# Designing a minibinder against a Bacteroidales HIRAN domain

A binder that lies across a β-sheet has to cover exposed hydrophobic side chains while also satisfying the polar and charged groups scattered among them. The chosen site on this HIRAN domain-containing protein from Bacteroidales posed that problem, being built largely of strands and loops of mixed chemistry. The starting design was a 65-residue minibinder with three helices.

Target sequence: MGSTGSGNFSDYKNFSKARKGVTGSEDSIDKCALAFSTLVEDVDACDFYIKNGKLPTVGDIVSVEFNVRLIVTAEDGTIIGYLPTEYNYLRNCIAKGFTYFGRVSVVGTTPINTVVVDIIPNDAYV

Starting binder sequence: QKMSERDYRRIVLLLIARALKGLGSETWLSAMRLVSRFLKERGRERDPEEAIEEAIAMIRRFLAQ

Co-folded model of the target and the binder:
Amino acid sequence: MGSTGSGNFSDYKNFSKARKGVTGSEDSIDKCALAFSTLVEDVDACDFYIKNGKLPTVGDIVSVEFNVRLIVTAEDGTIIGYLPTEYNYLRNCIAKGFTYFGRVSVVGTTPINTVVVDIIPNDAYV
Amino acid sequence: QKMSERDYRRIVLLLIARALKGLGSETWLSAMRLVSRFLKERGRERDPEEAIEEAIAMIRRFLAQ
């Protein structure tokens, strides 16, 4: 799954744990301070869409949290969707005290439901 | 009684994020990173409204480029 199509354990296999060297252990600290924009995965299957019958609105504030997977949540905590696996490094960042929030930047329904979010870190230090 | 510097910074960033919601992604991210660094360098701010006004002024300068 993920953008590279490899190393995404949530989709395929666990046999690559030792081979996750693609992300590198030291990347978790420096990359923790990066802001990014990303497509949100599985939006049709998550509670926000199921309960509201619609996608979020551009400009809505979102957070990134870890709960089994890296999730994107609305202000009320409702799950909008999941981050692509290329962002799995954020698990370590969050464990170290970083928090992540942002906004919905793109919403589309044609040909498929699409949500893009812009995310910034709130650093653990200062 | 007084919130932590991290909680303060988060609240100010959220307010600015909403004020800037009309910007495209690249511009929004750049502006928010600028504000985040500004708030970290200043440390605790005396008043959230003053911090927001200063951040808005800085963003206007950034966007005028």

All structures and all effects on binding described here were computed, not measured. Each variant was made from the best design so far, called the template, and compared with it.

In the starting model, the binder's first helix laid Leu13 and Leu14 against target Phe101. Leu14 and Arg18 met target Ile61, and Arg18 formed a salt bridge with target Glu75. The following loop made backbone hydrogen bonds to target Arg103. From the second helix, Ser25 hydrogen-bonded to target Ser105 and Asp118, while Trp28, Leu29, Met32 and Arg33 covered a surface extending from target Gly102 to Ile120, Phe36 and Ala35.

## The face of the second helix

The first swap, R33M, was computed to be favorable. Binder Arg33 had packed only against target Ala35, whereas methionine also reached Ile120 and Pro121. A flexible, uncharged side chain probably suited this nonpolar patch better than a guanidinium group did. Binder Leu13 also gained contact with target Ile120, although Lys21 lost its backbone hydrogen bond to target Arg103. This variant became the template.

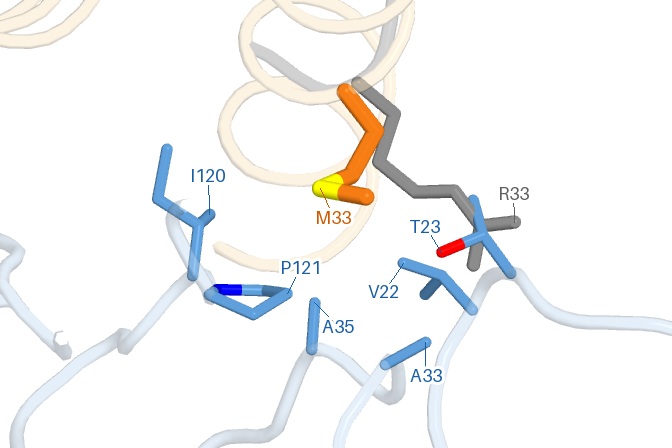
R33M near target Ala35, Ile120 and Pro121, with the old binder laid onto the new pose; in the close-ups the old side chain is gray, the new one orange and the target's residues blue. Each close-up shows one of several predicted models, with close polar atoms joined by dashes; a bond that most other predictions lack is treated as absent in the text.

With S36R, one turn farther along, predicted affinity decreased sharply. Binder Ser36 had only grazed target Pro121, and the arginine variant could not be placed reliably on the target. The larger side chain may have been hard to accommodate, but there were no dependable contacts to confirm this.

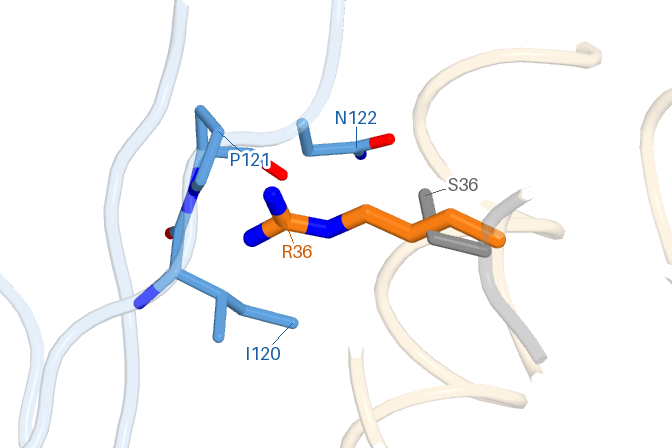
S36R laid onto the template's pose, beside target Ile120, Pro121 and Asn122.

L29F was computed to be strongly unfavorable. Binder Leu29 had rested on target Phe36 and Asp118, and phenylalanine kept these partners while adding Ala35 and Ile120. Elsewhere, binder Lys21 met target Gly59, but Ser25 lost its hydrogen bond to target Ser105 and Leu13 left target Ile120. The rigid ring seems to have won its extra packing by disturbing the fit around it.

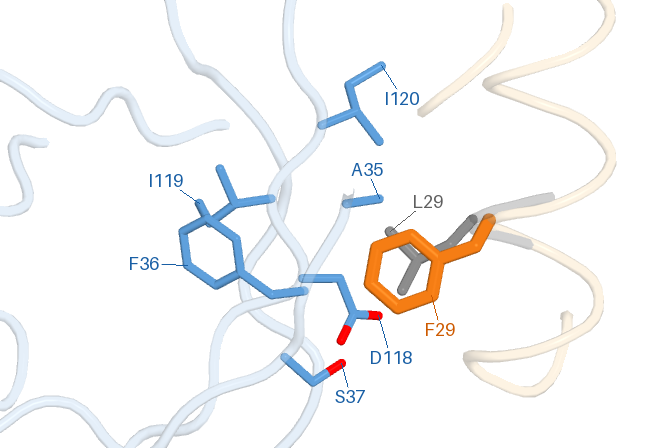
L29F among target Ala35, Phe36, Asp118 and Ile120, with the old binder laid onto the new pose.

## The third helix and the first helix's hydrophobic face

Predicted affinity decreased with F62V in the third helix. Neither side chain had a lasting contact with the target, yet binder Leu13 lost target Ile120 while Lys21 regained its bond to target Arg103. The smaller residue may have altered packing among the binder's own helices, though the contacts did not settle the cause.

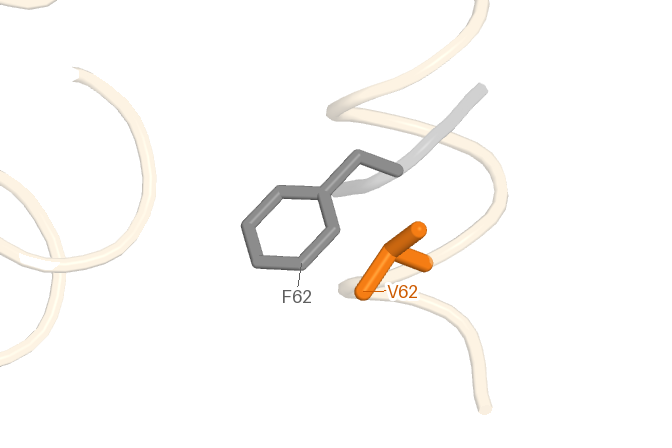
F62V, with no target residue close enough to be drawn.

The pair L14V+R44M increased predicted affinity. In the template, binder Leu14 packed only on target Phe101, while Val14 met both Phe101 and Ile61. Position 44, in a loop, stayed clear of the target as either residue. The pose shifted, and binder Lys21 recovered its backbone hydrogen bond to target Arg103. The shorter valine may have let the helix settle differently, but neither swap was tested alone. Both were carried into the new template.

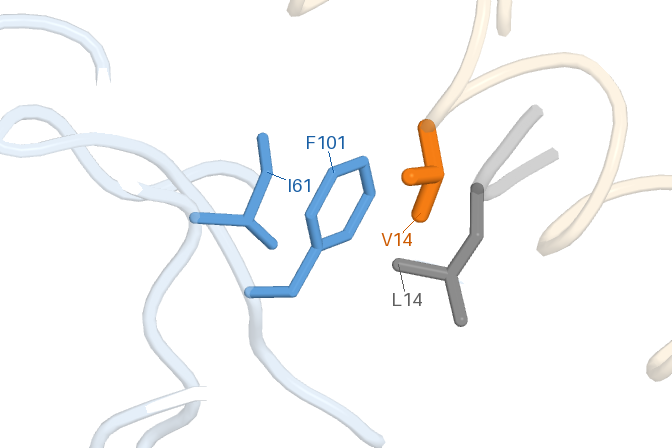
L14V against target Ile61 and Phe101.

On this template, S36R was again computed to be strongly unfavorable. The light touch of binder Ser36 on target Pro121 gave way to a complex with no trustworthy pose, so the shift had evidently not made arginine acceptable.

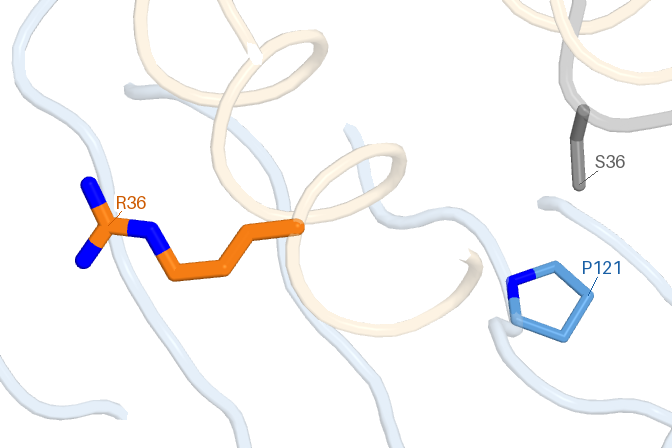
S36R laid onto the template's pose, next to target Pro121.

L13K+I16V brought a large decrease in predicted affinity. Binder Leu13 had packed on target Phe101, whereas Ile16 had no regular partner on the target. The variant's placement was too uncertain to interpret. A new charge beside the aromatic ring or looser packing within the binder could each have contributed.

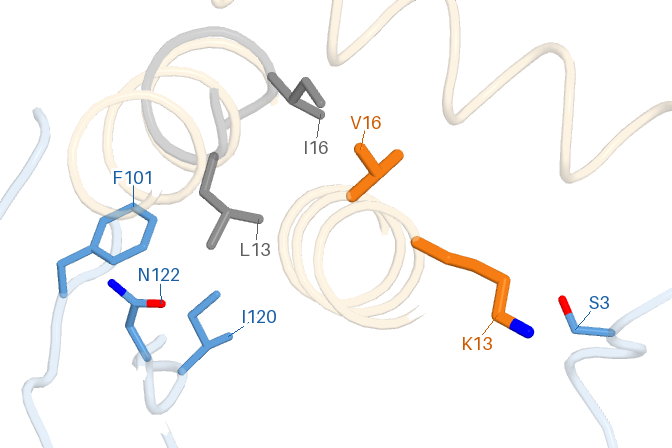
L13K+I16V laid onto the template's pose, near target Phe101, Ile120 and Asn122.

## The binder's loop and the region around target Asp123

G24P left predicted affinity essentially unchanged, and the template was retained. Glycine and proline alike only brushed target Arg103. Because proline restricts the backbone, this suggested that the binder's loop already had a shape compatible with its ring.

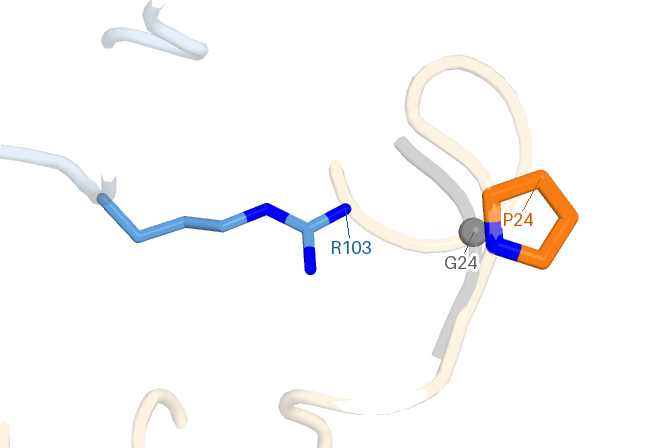
G24P beside target Arg103.

R9D was computed to be strongly unfavorable. Binder Arg9, in the first helix, had formed a salt bridge with target Asp123, and no convincing pose emerged for the variant. Charge reversal removed that pairing and presumably set two carboxylates near each other.

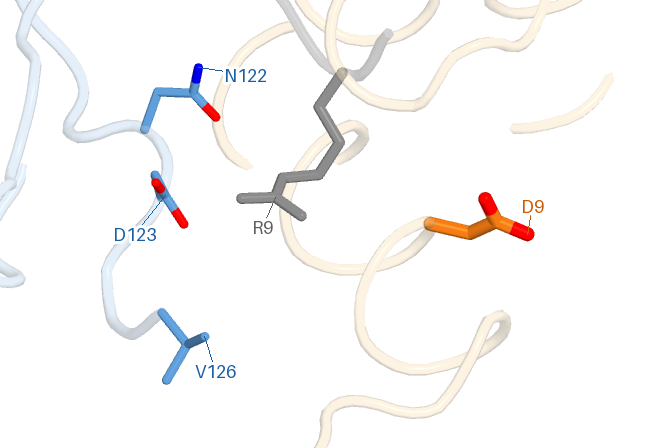
R9D laid onto the template's pose, near target Asn122, Asp123 and Val126.

Predicted affinity also fell steeply with R9I, which likewise left the binder without a well-defined position. Isoleucine carries no charge, so repulsion could not explain both results. Their common feature was the loss of a long, positive hydrogen-bond donor near target Asp123.

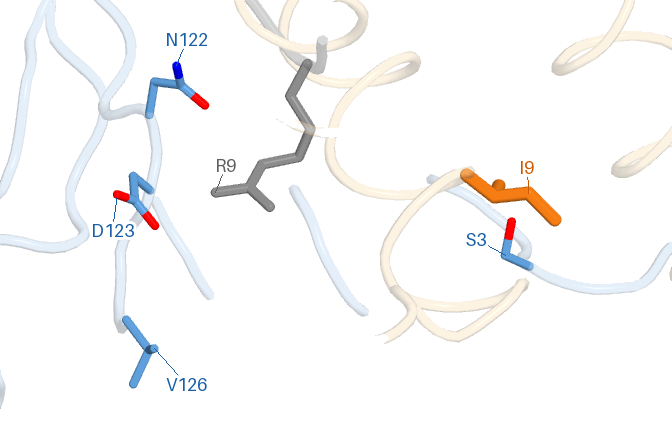
R9I laid onto the template's pose, near target Asn122, Asp123 and Val126.

Back in the loop, L23A was computed to be very unfavorable. Binder Leu23 had made a backbone hydrogen bond to target Arg103, and the alanine variant did not dock reliably. Alanine has the same backbone groups, so the leucine side chain may have been holding the loop in a suitable shape.

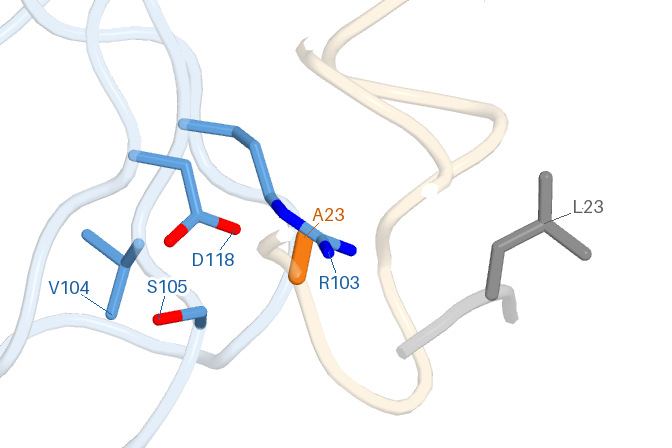
L23A laid onto the template's pose, beside target Arg103, Val104, Ser105 and Asp118.

Combining R9D+S36R decreased predicted affinity greatly. It replaced both the binder's salt bridge to target Asp123 and the small serine beside target Pro121, and no dependable pose resulted. Each swap had been damaging alone, and moving the arginine to the second helix offered no apparent compensation.

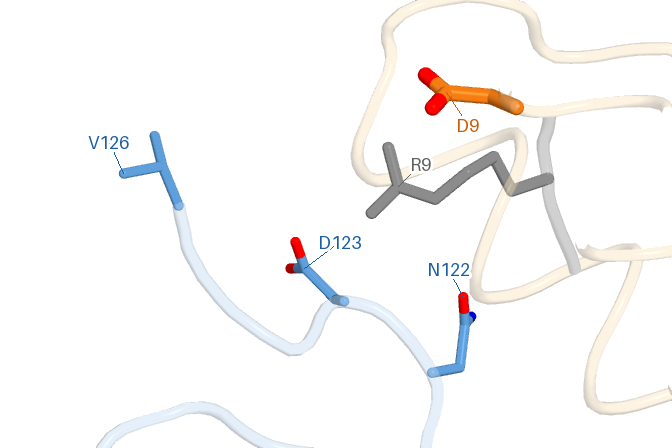
The R9D swap laid onto the template's pose, near target Asn122, Asp123 and Val126.

R9D+L13K was computed to be roughly neutral. Binder Asp9 lacked the bridge to target Asp123 and barely reached Asn122. Lys13, however, kept leucine's packing on target Phe101 and added a hydrogen bond to Asn122, while binder Lys21 gained contact with target Gly59. Since R9D alone had been so costly, lysine appeared to compensate, perhaps by restoring a positive donor to this region while its methylene groups covered the ring. The template was kept.

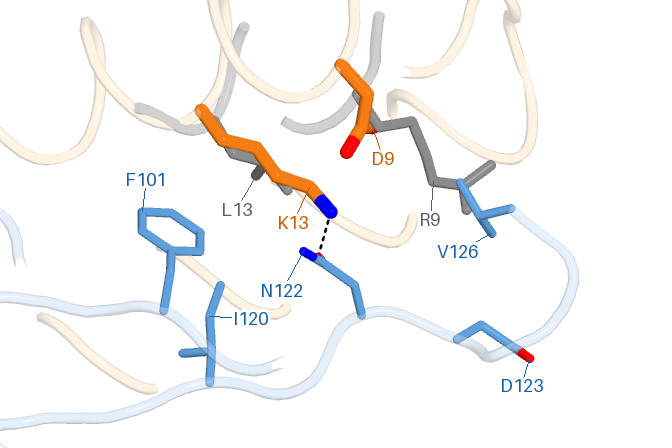
R9D+L13K near target Phe101, Ile120, Asn122 and Asp123.

A large drop in predicted affinity followed S36R+E53R. Binder Ser36 had skimmed target Pro121, and Glu53 in the third helix had made no persistent contact. The variant had no credible pose. As S36R alone behaved similarly, little could be learned about position 53.

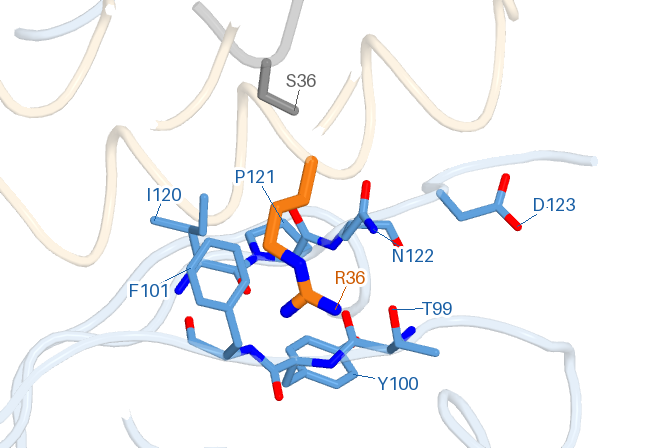
S36R laid onto the template's pose, near target Phe101, Ile120, Pro121 and Asp123.

R9W+Q65N was also computed to be strongly unfavorable, leaving the binder's placement unresolved. Tryptophan could not reproduce the salt bridge from binder Arg9 to target Asp123, and the terminal Gln65 had not engaged the target. Position 9 was the likelier cause, although the two swaps were not separated.

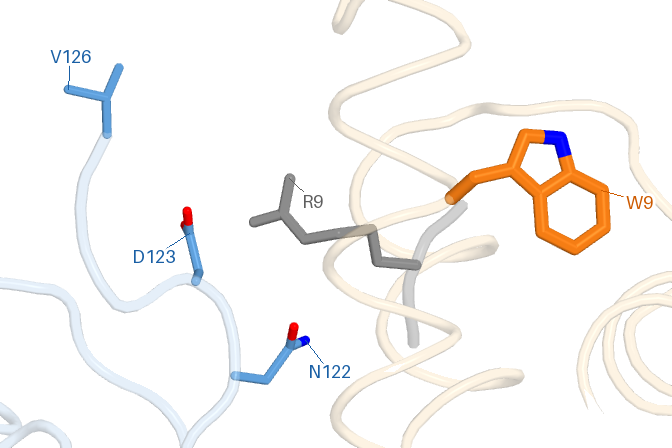
R9W laid onto the template's pose, near target Asn122, Asp123 and Val126.

## The back of the first helix and the rim of the site

With L15N, predicted affinity increased. Neither leucine nor asparagine at this binder position made steady contact with the target, but new interactions appeared elsewhere. Binder Arg9 hydrogen-bonded to the backbone of target Asn122, Lys21 packed on target Gly59, and Lys40 reached target Ala124. The effect was presumably indirect, perhaps a small adjustment of the helices, and the contacts did not show how it arose. This variant became the template.

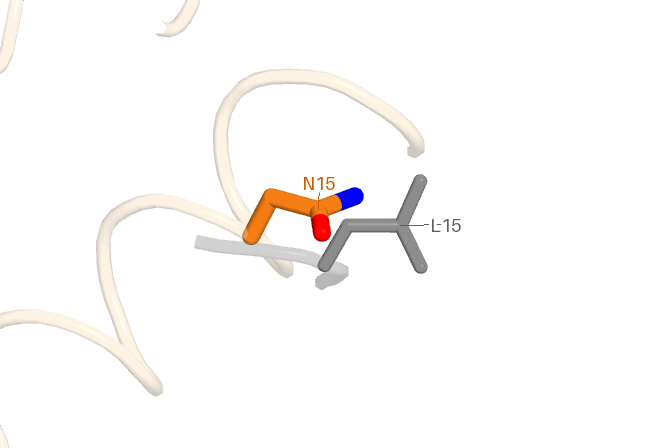
L15N, with no target residue close enough to be drawn.

In this background S36R was computed to be unfavorable, though less severely than before. Binder Ser36 had lightly touched target Ala124. Arginine packed on target Pro121, hydrogen-bonded to its backbone and formed a salt bridge with Asp123. At the same time, binder Arg6 lost its own bridge to target Asp123, Arg9 lost its bond to target Asn122, and Leu29 left target Phe36. As the earlier results had hinted, arginine here seemed to disturb more than it supplied.

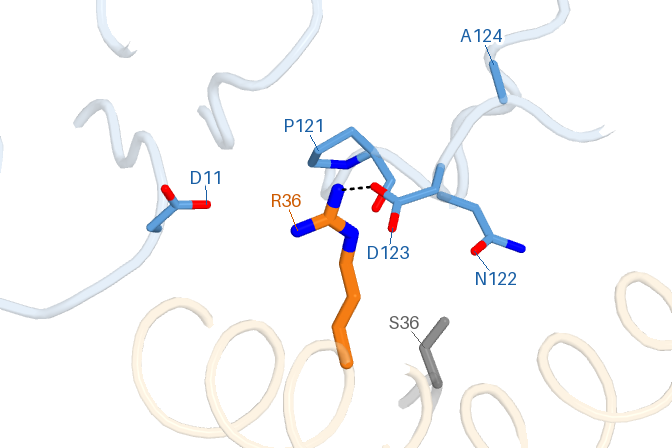
S36R among target Pro121, Asn122, Asp123 and Ala124.

L13K+E49R decreased predicted affinity. Binder Lys13 preserved the packing on target Phe101 and added a hydrogen bond to Asn122, while position 49 remained away from the target. However, binder Arg6 and Arg9 lost their bonds to the backbones of target Gly97 and Asn122, respectively, and Lys40 lost target Ala124. With Arg9 still present, lysine may have been competing for the same region.

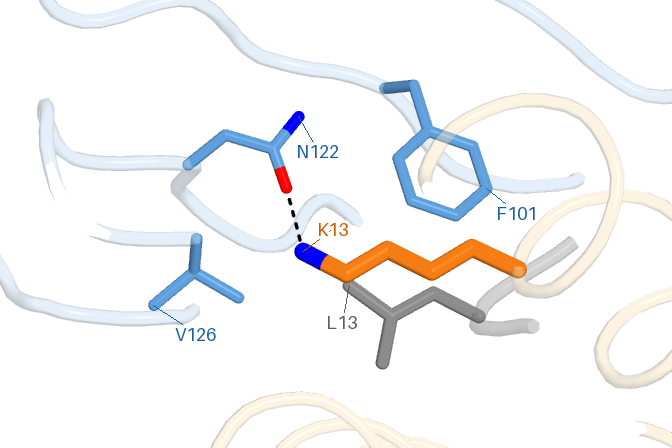
L13K near target Phe101, Asn122 and Val126.

L13K+I59V was likewise computed to be unfavorable. Binder Lys13 again added a bond to target Asn122 while packing on Phe101, and position 59 had no regular target contact before or after. Binder Arg9 again lost its bond to target Asn122, Arg6 lost its bridge to target Asp123, and Lys21 left target Gly59. The recurring loss at Arg9 supported the idea of competition, though L13K was never tested alone.

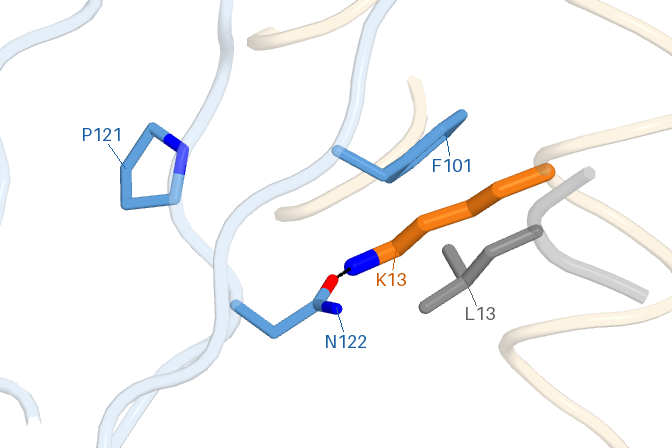
L13K near target Phe101, Pro121 and Asn122.

## The assembled interface

The best design combined L14V+L15N+R33M+R44M. Its predicted affinity was far higher than that of the starting design, and its interface was modelled with confidence.

Final binder sequence: QKMSERDYRRIVLVNIARALKGLGSETWLSAMMLVSRFLKERGMERDPEEAIEEAIAMIRRFLAQ

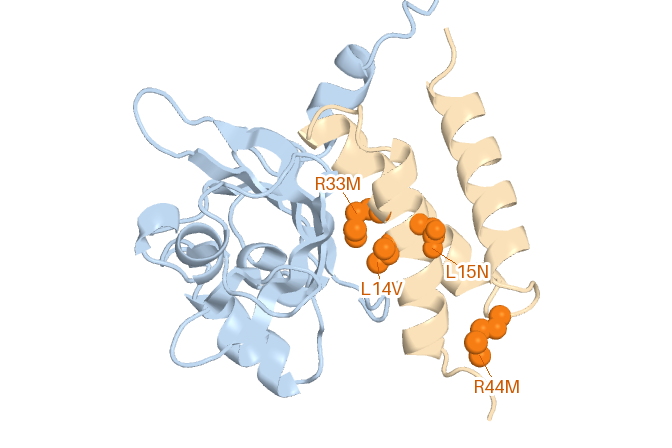
The final complex, with the target pale blue, the binder pale orange and the side chains that differ from the start shown as orange spheres.

## What the target asks of a binder

The predictions favored moderately sized hydrophobic side chains at the center. Binder Leu13 and Val14 covered target Phe101, with Val14 also on Ile61. Leu29 lay on target Phe36 and Asp118, Met32 on Ile120, and Met33 across Phe15, Ala35, Ile120 and Pro121. Binder Trp28, which was never varied, packed on target Gly102, Arg103 and Asp118.

Around this center, the favored design placed long positive side chains along the first helix. Binder Arg6 engaged target Gly97 and Asp123, Arg9 the backbone of Asn122, Arg10 Ser63, and Arg18 Glu75. Of these, only Arg9 was varied, and its replacement was tolerated only when Lys13 accompanied Asp9. Binder Ser25 bonded to target Ser105 and Asp118, and the backbones of Lys21 and Leu23 held target Arg103. Away from the interface, asparagine was preferred to leucine at binder position 15.

The predictions argued against phenylalanine at binder position 29, arginine in place of the small Ser36, and trimming Leu23 or Phe62. Variants carrying Lys13 alongside Arg9 also fared poorly. Overall, the models favored new contacts that left the surrounding packing and hydrogen bonds largely intact.